# Shaping an antibody interface against ribosome modulation factor

The starting design is an antibody Fv that sits across a helical face and an adjoining loop of its target, ribosome modulation factor from Paenarthrobacter.

Target sequence: MSPTLSNAEILRCQQEGYNAYLEGKQPRACPYKLGTPEGEAMGDAWFRGYAASKTDRAKANKASEQTGSQ

Starting design: VH: QVQLQESGPGLVKPSETLSLTCTVSGGGNTIGVLLWGWIRQPPGKGLEWIGSIQDGEPTKYNPSLKSRVTISVDTSKNQFSLKMNSMTAADTAVYYCARIAHEKLDYDPDVEFEVFQYWGQGTLVTVSS VL: QSALTQPPSVSGAPGQRVAISCTGSSALIGKDNPVHWYQQLPRTAPKLLIYGNSLRYSGVPDRFSGSQSGTSASLVITGLQPEDEADYFCQSTDSRTGALVFGTGTKVTVL

A model of the two together, with the target as the first chain:
Amino acid sequence: MSPTLSNAEILRCQQEGYNAYLEGKQPRACPYKLGTPEGEAMGDAWFRGYAASKTDRAKANKASEQTGSQ
Amino acid sequence: QVQLQESGPGLVKPSETLSLTCTVSGGGNTIGVLLWGWIRQPPGKGLEWIGSIQDGEPTKYNPSLKSRVTISVDTSKNQFSLKMNSMTAADTAVYYCARIAHEKLDYDPDVEFEVFQYWGQGTLVTVSS
Amino acid sequence: QSALTQPPSVSGAPGQRVAISCTGSSALIGKDNPVHWYQQLPRTAPKLLIYGNSLRYSGVPDRFSGSQSGTSASLVITGLQPEDEADYFCQSTDSRTGALVFGTGTKVTVL
Repeated sequence: MSPTLSNAEILRCQQEGYNAYLEGKQPRACPYKLGTPEGEAMGDAWFRGYAASKTDRAKANKASEQTGSQ
Repeated sequence: QVQLQESGPGLVKPSETLSLTCTVSGGGNTIGVLLWGWIRQPPGKGLEWIGSIQDGEPTKYNPSLKSRVTISVDTSKNQFSLKMNSMTAADTAVYYCARIAHEKLDYDPDVEFEVFQYWGQGTLVTVSS
Repeated sequence: QSALTQPPSVSGAPGQRVAISCTGSSALIGKDNPVHWYQQLPRTAPKLLIYGNSLRYSGVPDRFSGSQSGTSASLVITGLQPEDEADYFCQSTDSRTGALVFGTGTKVTVL
């Protein structure tokens, strides 16, 4: 059974995950429950946002090292 | 949906090192934030957890295997891997990779647990001279 | 070391009820050690069936139920079907080491 989540719900879950990384939370802070199609879809979106935030911080840190070392 | 596929040699000589790779697809950029595991099952026998990895965290290993097992992740390839040294006939088994979910118990959220949510198909590794 | 013990086999006719026990020390089963269950159909990988003692995973029929009391857990199958013929494994976490531990496994035979 495939969950039917709106794009807005997906983006909200992704933003929550993105912000969780910035707040220093661990991946286990994901609030969405396993065991239902909706909870799994929301959790997947949350983890994508979390991972994107981690990547963005890594890119920002690399850019600062390149300019700051001058 | 996340899918997992084990790959590696089906035959290993005694005393040599097993090297297996799990390729993760359908997860996008998440391999570096999710929890992954290796499990094995000797033919006709039960399941044994080998170890678990989450990138950036200390890797956990089954204490009975810890001395000869290394698990690693390569986020750029969407892969995680198992190496097991000093193989013997007792290590002949089907080897599974899995995604592990970390959850809290609903009626007591101070209680946390890990479950194997998604499994690969498994690959048979035979140790034979 | 740590062991979760299950009966090697149980059997039942179609429509009957079977129960599978999973027992261990207080380091393996207790208030802080929920038990999970996996079904392994012949020649396939295991799949998650029950988690957190009693929650059914997505797509699992309600004839499967789980429970825990003391240092014991139970998986019950009511209305036994031929497709339930499989191996069943319990799993928990050893509170002393953090190790993930599987039970010895139970073969369910449908007569």

All structures are models, and every binding outcome is predicted from them rather than measured. Antibody residues are marked HC (heavy chain) or LC (light chain) and numbered sequentially along each chain.

In CDR-H1, HC Val33 and HC Leu34 cover target Phe47, Tyr50 and Ala51. CDR-H3 supplies salt bridges from HC Arg99 to target Asp44 and from HC Asp106 to target Lys33. It also joins the light chain in surrounding Leu34 of the target loop. Each trial is compared with the reference, the best design so far.

## The heavy-chain loops

Trial 1 changes HC Val33 to Asn and HC Lys104 to Ser. The valine rests against target Tyr50 and Ala51, while the lysine grazes target Lys33. The variant ranks far lower and has no reliable bound model. A polar amide may suit the nonpolar patch poorly, but the two mutations cannot be judged separately.

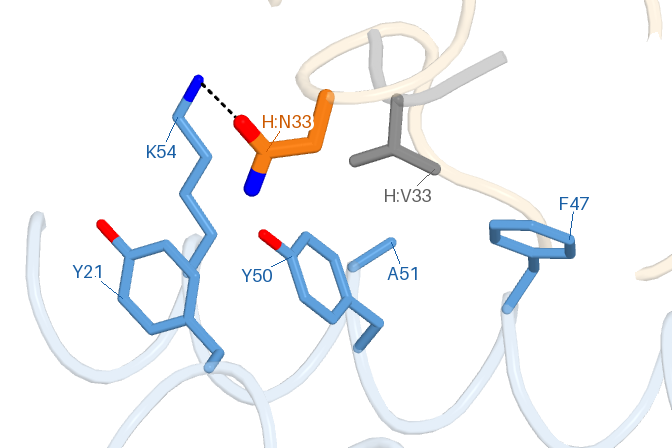
HC Val33 to Asn near target Tyr50 and Ala51, with the old side chain gray, the new one orange and target residues blue. These views use one predicted model apiece and draw its polar contacts as dashes; some don't hold up in repeat predictions, and the text doesn't count them.

Trial 2 changes HC Arg99 to Lys and HC Asp106 to Pro, replacing the salt-bridge partners of target Asp44 and Lys33. Predicted binding is about the same. Neither new residue keeps a steady contact, which suggests that these bridges are dispensable here.

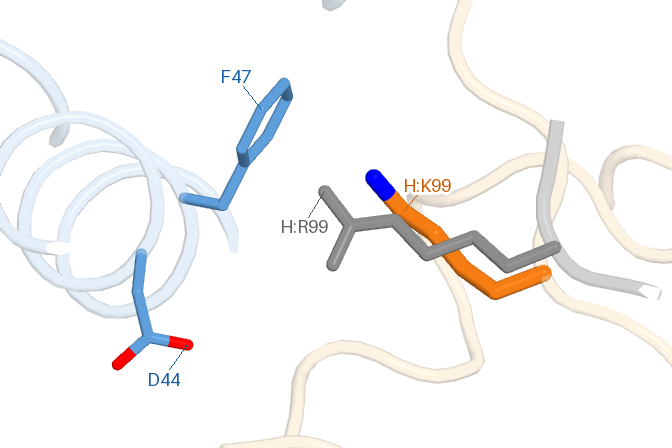
HC Arg99 to Lys near target Asp44 and Phe47.

In trial 3, HC Val115 to Ile enlarges a side chain that brushes target Leu34. The ranking hardly moves. Isoleucine remains just as peripheral, and LC Tyr57 loses its hydrogen bond to target Glu40 at no evident cost.

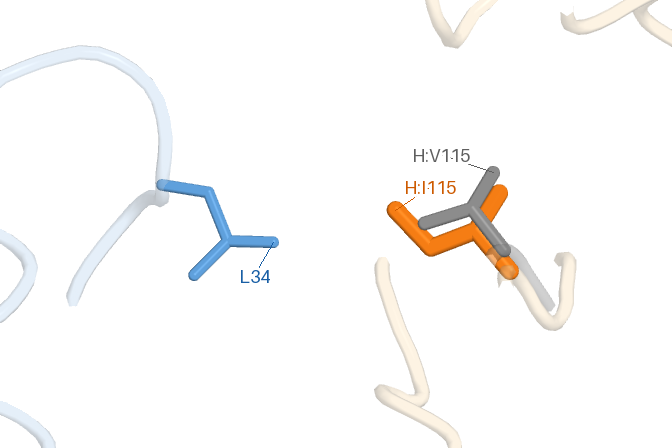
HC Val115 to Ile beside target Leu34.

## The target loop and the neighboring helix

Trial 4 changes LC Tyr51 to Phe. This framework tyrosine lies against target Leu34 and Gly35 and hydrogen-bonds to the leucine's backbone. The variant is predicted to bind better and becomes the reference. The ring keeps its packing without the hydrogen bond. Elsewhere, HC Asp55 forms a salt bridge with target Lys54, HC Val33 reaches target Pro27, and LC Ser58 meets target Thr36, while HC Gln117 leaves target Leu34 and LC Tyr57 loses its bond to target Glu40. Removing the hydroxyl may let the whole interface settle differently.

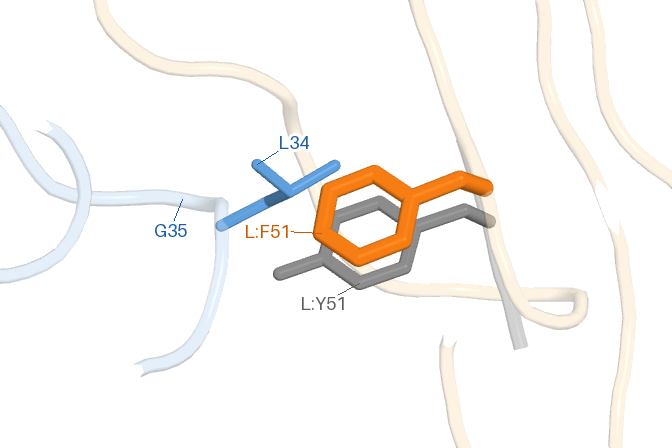
LC Tyr51 to Phe beside target Leu34 and Gly35.

Trial 5 combines HC Leu34 to Lys with HC Arg99 to Ala. The leucine contacts target Phe47, and the arginine pairs with target Asp44. The predicted loss is large, with no dependable pose. Placing a charge against the aromatic ring could be costly, as could leaving the aspartate without a positive neighbor.

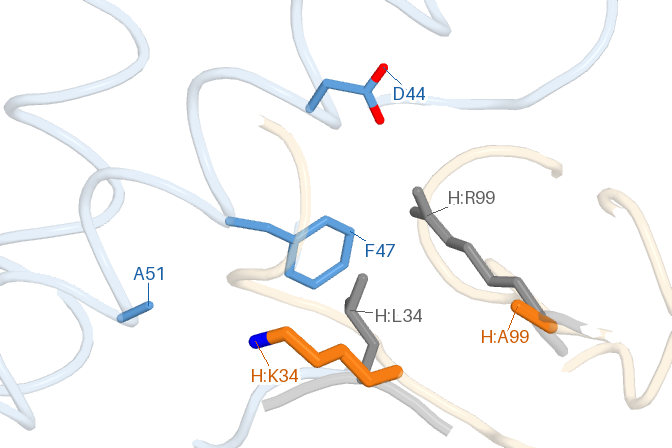
HC Leu34 to Lys and HC Arg99 to Ala, laid onto the earlier pose near target Asp44 and Phe47.

In trial 6, HC Gly27 to Ser adds a side chain at the fringe of target Arg48. The variant ranks level with the reference. Serine makes equally little contact, so this position probably contributes little.

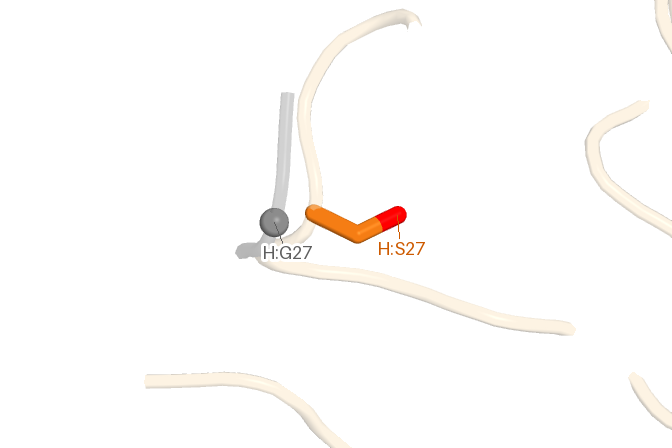
HC Gly27 to Ser, with no target residue close enough to draw.

Trial 7 changes HC Arg99 to Leu and LC Ser58 to Met. The arginine bridges to target Asp44; the serine touches target Thr36 and Pro37 and hydrogen-bonds to target Glu40. Predicted binding is far weaker, and the antibody cannot be placed with confidence. The lost charge, the bulkier methionine or both may be responsible.

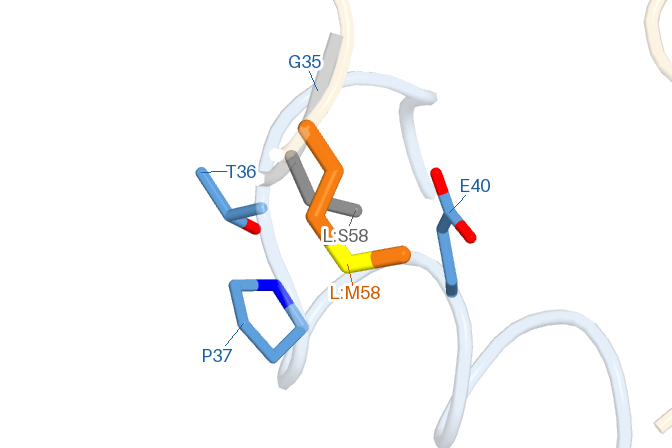
LC Ser58 to Met near target Thr36, Pro37 and Glu40.

Trial 8, LC Phe51 to Asn, removes the ring covering target Leu34 and Gly35. It ranks lower. Asparagine only skims the leucine, suggesting that a small polar group cannot replace the broad nonpolar surface.

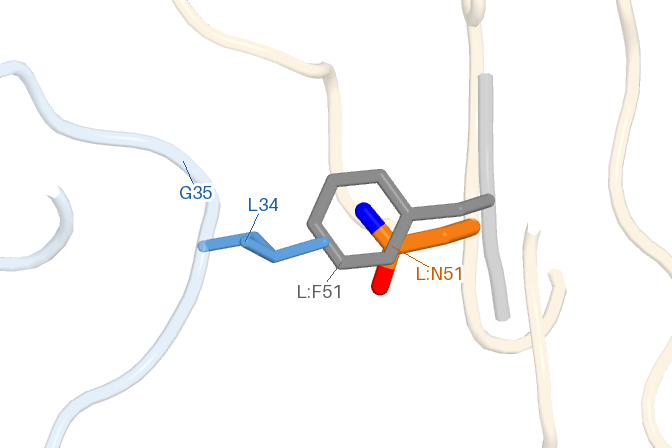
LC Phe51 to Asn beside target Leu34 and Gly35.

Trial 9 changes HC Val33 to Leu, where valine nestles among target Pro27, Tyr50 and Ala51. The variant is predicted to bind far worse and yields no trustworthy pose. Both residues are hydrophobic, so the likely problem is shape: leucine is longer and branches farther from the backbone.

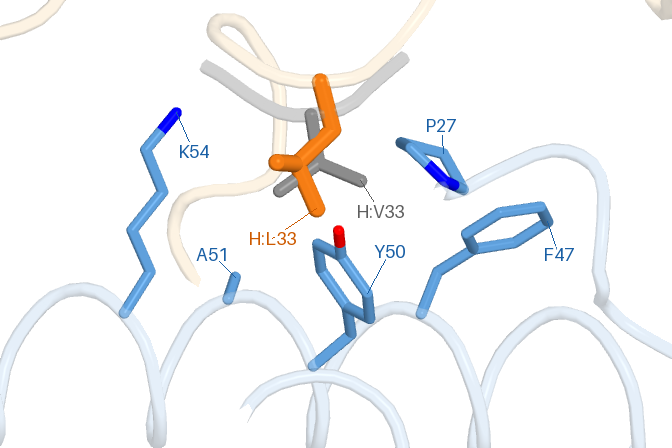
HC Val33 to Leu near target Pro27, Tyr50 and Ala51.

In trial 10, HC Asn29 to Tyr replaces a residue in glancing contact with target Ala51 and Thr55. The result is a predicted loss. Tyrosine gains packing against target Arg48, so the contacts do not explain the outcome.

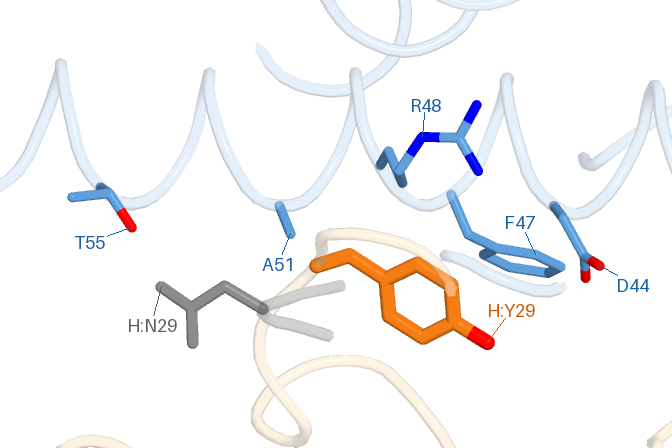
HC Asn29 to Tyr near target Arg48, Ala51 and Thr55.

Trial 11, LC Phe51 to Pro, again replaces the ring over target Leu34 and Gly35. Predicted binding is weaker. Proline makes no lasting target contact, which supports the inference that aromatic packing matters here.

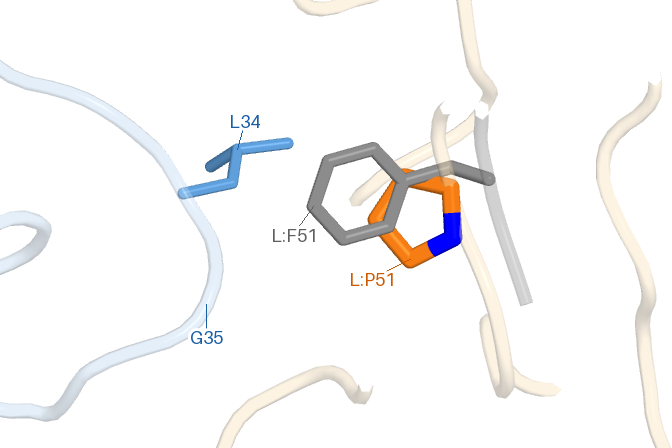
LC Phe51 to Pro beside target Leu34 and Gly35.

## CDR-H1 on the helix, CDR-H3 on the loop

Trial 12 changes HC Gly32 to His. The glycine hydrogen-bonds through its backbone to target Lys54. The variant ranks higher and becomes the reference. Histidine keeps that bond, leans against target Ala51 and Lys54, and adds hydrogen bonds to target Thr55 and the backbone of target Ala51. Its ring appears to fill unused space with both packing surface and polar partners.

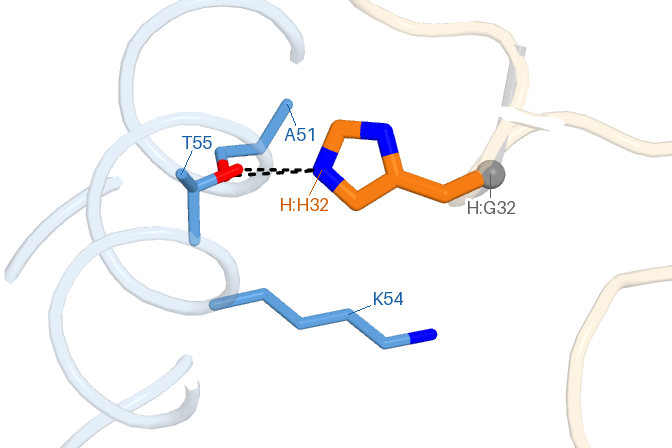
HC Gly32 to His beside target Ala51, Lys54 and Thr55.

Trial 13 pairs HC Leu34 to His with HC Glu103 to Asp. In the reference, these residues rest on target Phe47 and target Leu34, respectively. The result is a predicted gain, and both mutations are carried forward. Histidine stays against the phenylalanine. Aspartate contacts target Lys33 and Leu34, forming a salt bridge with the first and a hydrogen bond to the backbone of the second. Nearby, HC Val33 gains contact with target Phe47, and HC Ala101 with target Leu34. The shorter acid may position its charge better, although neither mutation can be credited alone.

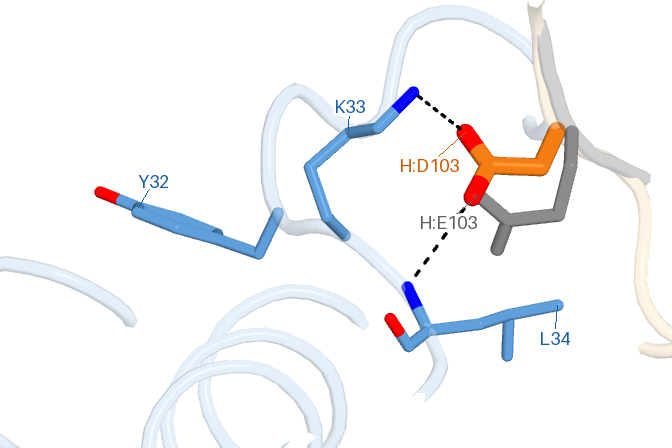
HC Glu103 to Asp beside target Lys33 and Leu34.

Trial 14, HC Asp103 to Val, removes the carboxylate that engages target Lys33 and the backbone of target Leu34. The variant is predicted to bind worse. Valine retains only packing against the leucine, and the HC Lys104 backbone loses a hydrogen bond to target Lys33. This polar network therefore seems to matter.

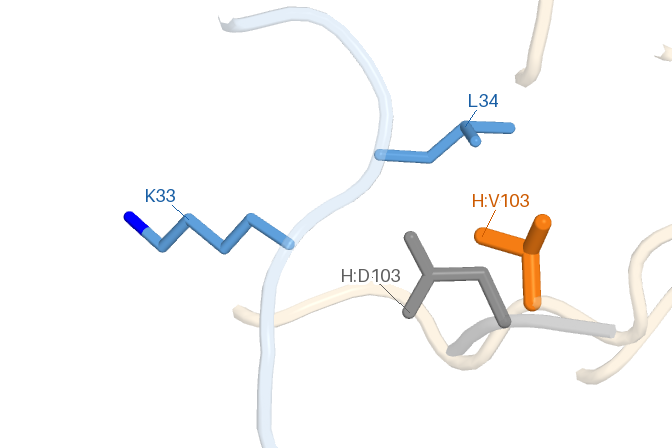
HC Asp103 to Val beside target Lys33 and Leu34.

Trial 15 changes HC Val33 to Arg, at a position now bordered by target Phe47, Tyr50 and Ala51. It ranks far lower, with no convincing bound arrangement. A long, charged side chain probably cannot fit this compact nonpolar site.

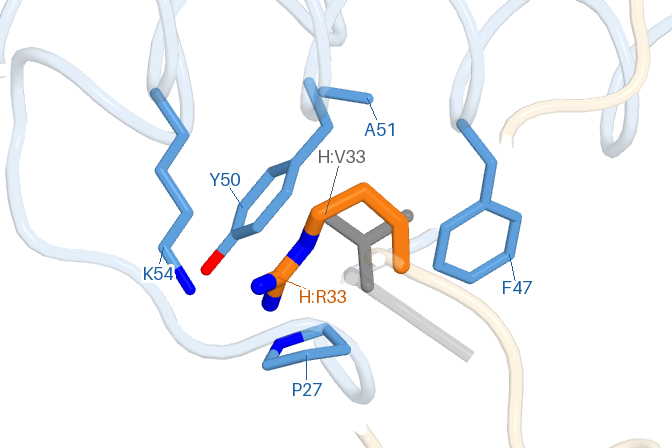
HC Val33 to Arg near target Phe47, Tyr50 and Ala51.

## CDR-L2 and the flanking contacts

In trial 16, LC Ser58 to Pro alters a residue that now shares a backbone-to-backbone hydrogen bond with target Gly35. Predicted binding is essentially unchanged. Proline, which has no backbone NH, loses the bond but lies against target Gly35, Thr36 and Pro37, while HC Gln117 gains a hydrogen bond to target Glu40. The changes plausibly cancel.

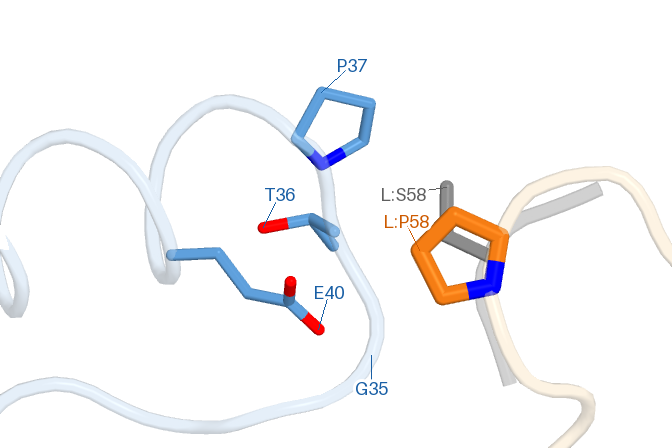
LC Ser58 to Pro near target Gly35, Thr36 and Pro37.

Trial 17, LC Ser58 to Thr, replaces the same partner of target Gly35. It ranks about even with the reference, so serine stays. The backbone bond persists, and the extra methyl group apparently adds little.

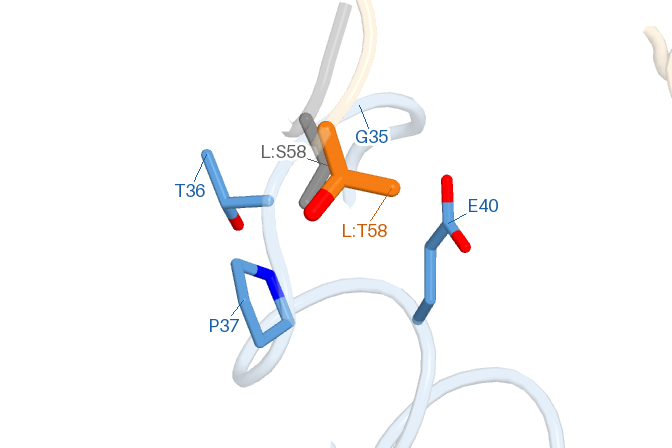
LC Ser58 to Thr near target Gly35, Thr36 and Pro37.

Trial 18 changes HC Asp55 to Trp and HC His102 to Trp. The aspartate forms a salt bridge with target Lys54, and the histidine lies against target Arg28. Predicted binding is weaker. HC Trp55 touches the lysine, and HC Trp102 spreads over target Pro27, Arg28 and Phe47, but the salt bridge disappears and LC Tyr57 and LC Ser58 lose their contacts with target Gly35. The added bulk may shift the antibody, though the individual effects remain unresolved.

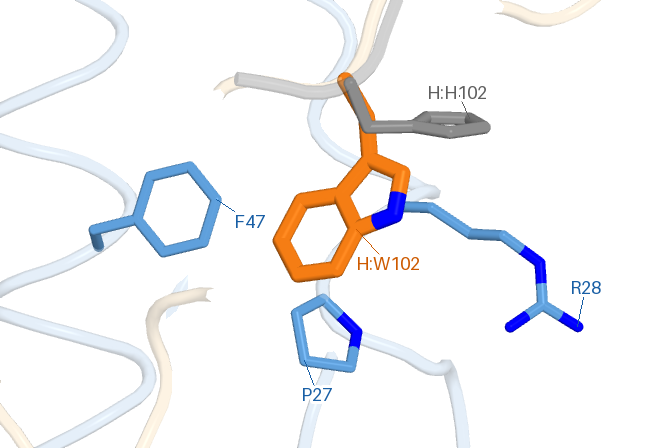
HC His102 to Trp near target Pro27, Arg28 and Phe47.

## The whole interface

The best design comes from trial 13 and is predicted to bind far better than the start, with a confidently modeled interface. It carries LC Tyr51 to Phe, HC Gly32 to His, HC Leu34 to His and HC Glu103 to Asp.

Final design: VH: QVQLQESGPGLVKPSETLSLTCTVSGGGNTIHVHLWGWIRQPPGKGLEWIGSIQDGEPTKYNPSLKSRVTISVDTSKNQFSLKMNSMTAADTAVYYCARIAHDKLDYDPDVEFEVFQYWGQGTLVTVSS VL: QSALTQPPSVSGAPGQRVAISCTGSSALIGKDNPVHWYQQLPRTAPKLLIFGNSLRYSGVPDRFSGSQSGTSASLVITGLQPEDEADYFCQSTDSRTGALVFGTGTKVTVL

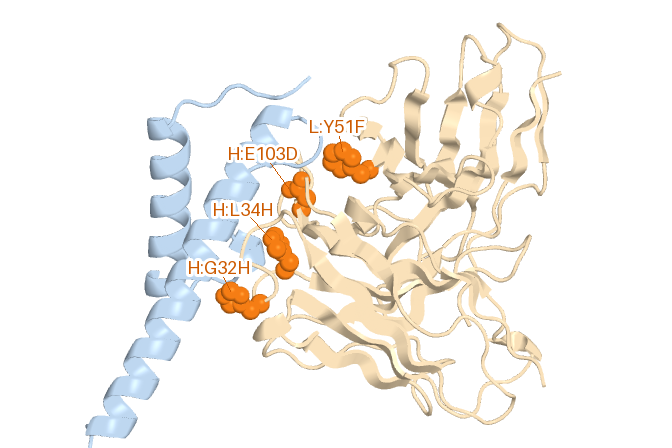
The final complex, with the target pale blue, the antibody pale orange and the mutated side chains as orange spheres.

Along the target helix, the predictions favor a compact valine at HC 33 against target Phe47, Tyr50 and Ala51, with a histidine at HC 32 that both packs and hydrogen-bonds. Leucine or histidine at HC 34 can cover target Phe47. At the target loop, they favor phenylalanine at LC 51 over target Leu34 and Gly35, and a short acid at HC 103 beside target Lys33. LC 58 accepts serine, threonine or proline. Keeping a positive residue at HC 99 is prudent, although the evidence comes only from paired mutations.

The predictions argue against longer side chains at HC 33, loss of the aromatic ring at LC 51, valine at HC 103 and tyrosine at HC 29. They also disfavor paired tryptophans at HC 55 and HC 102, where extra packing comes at the expense of existing polar contacts.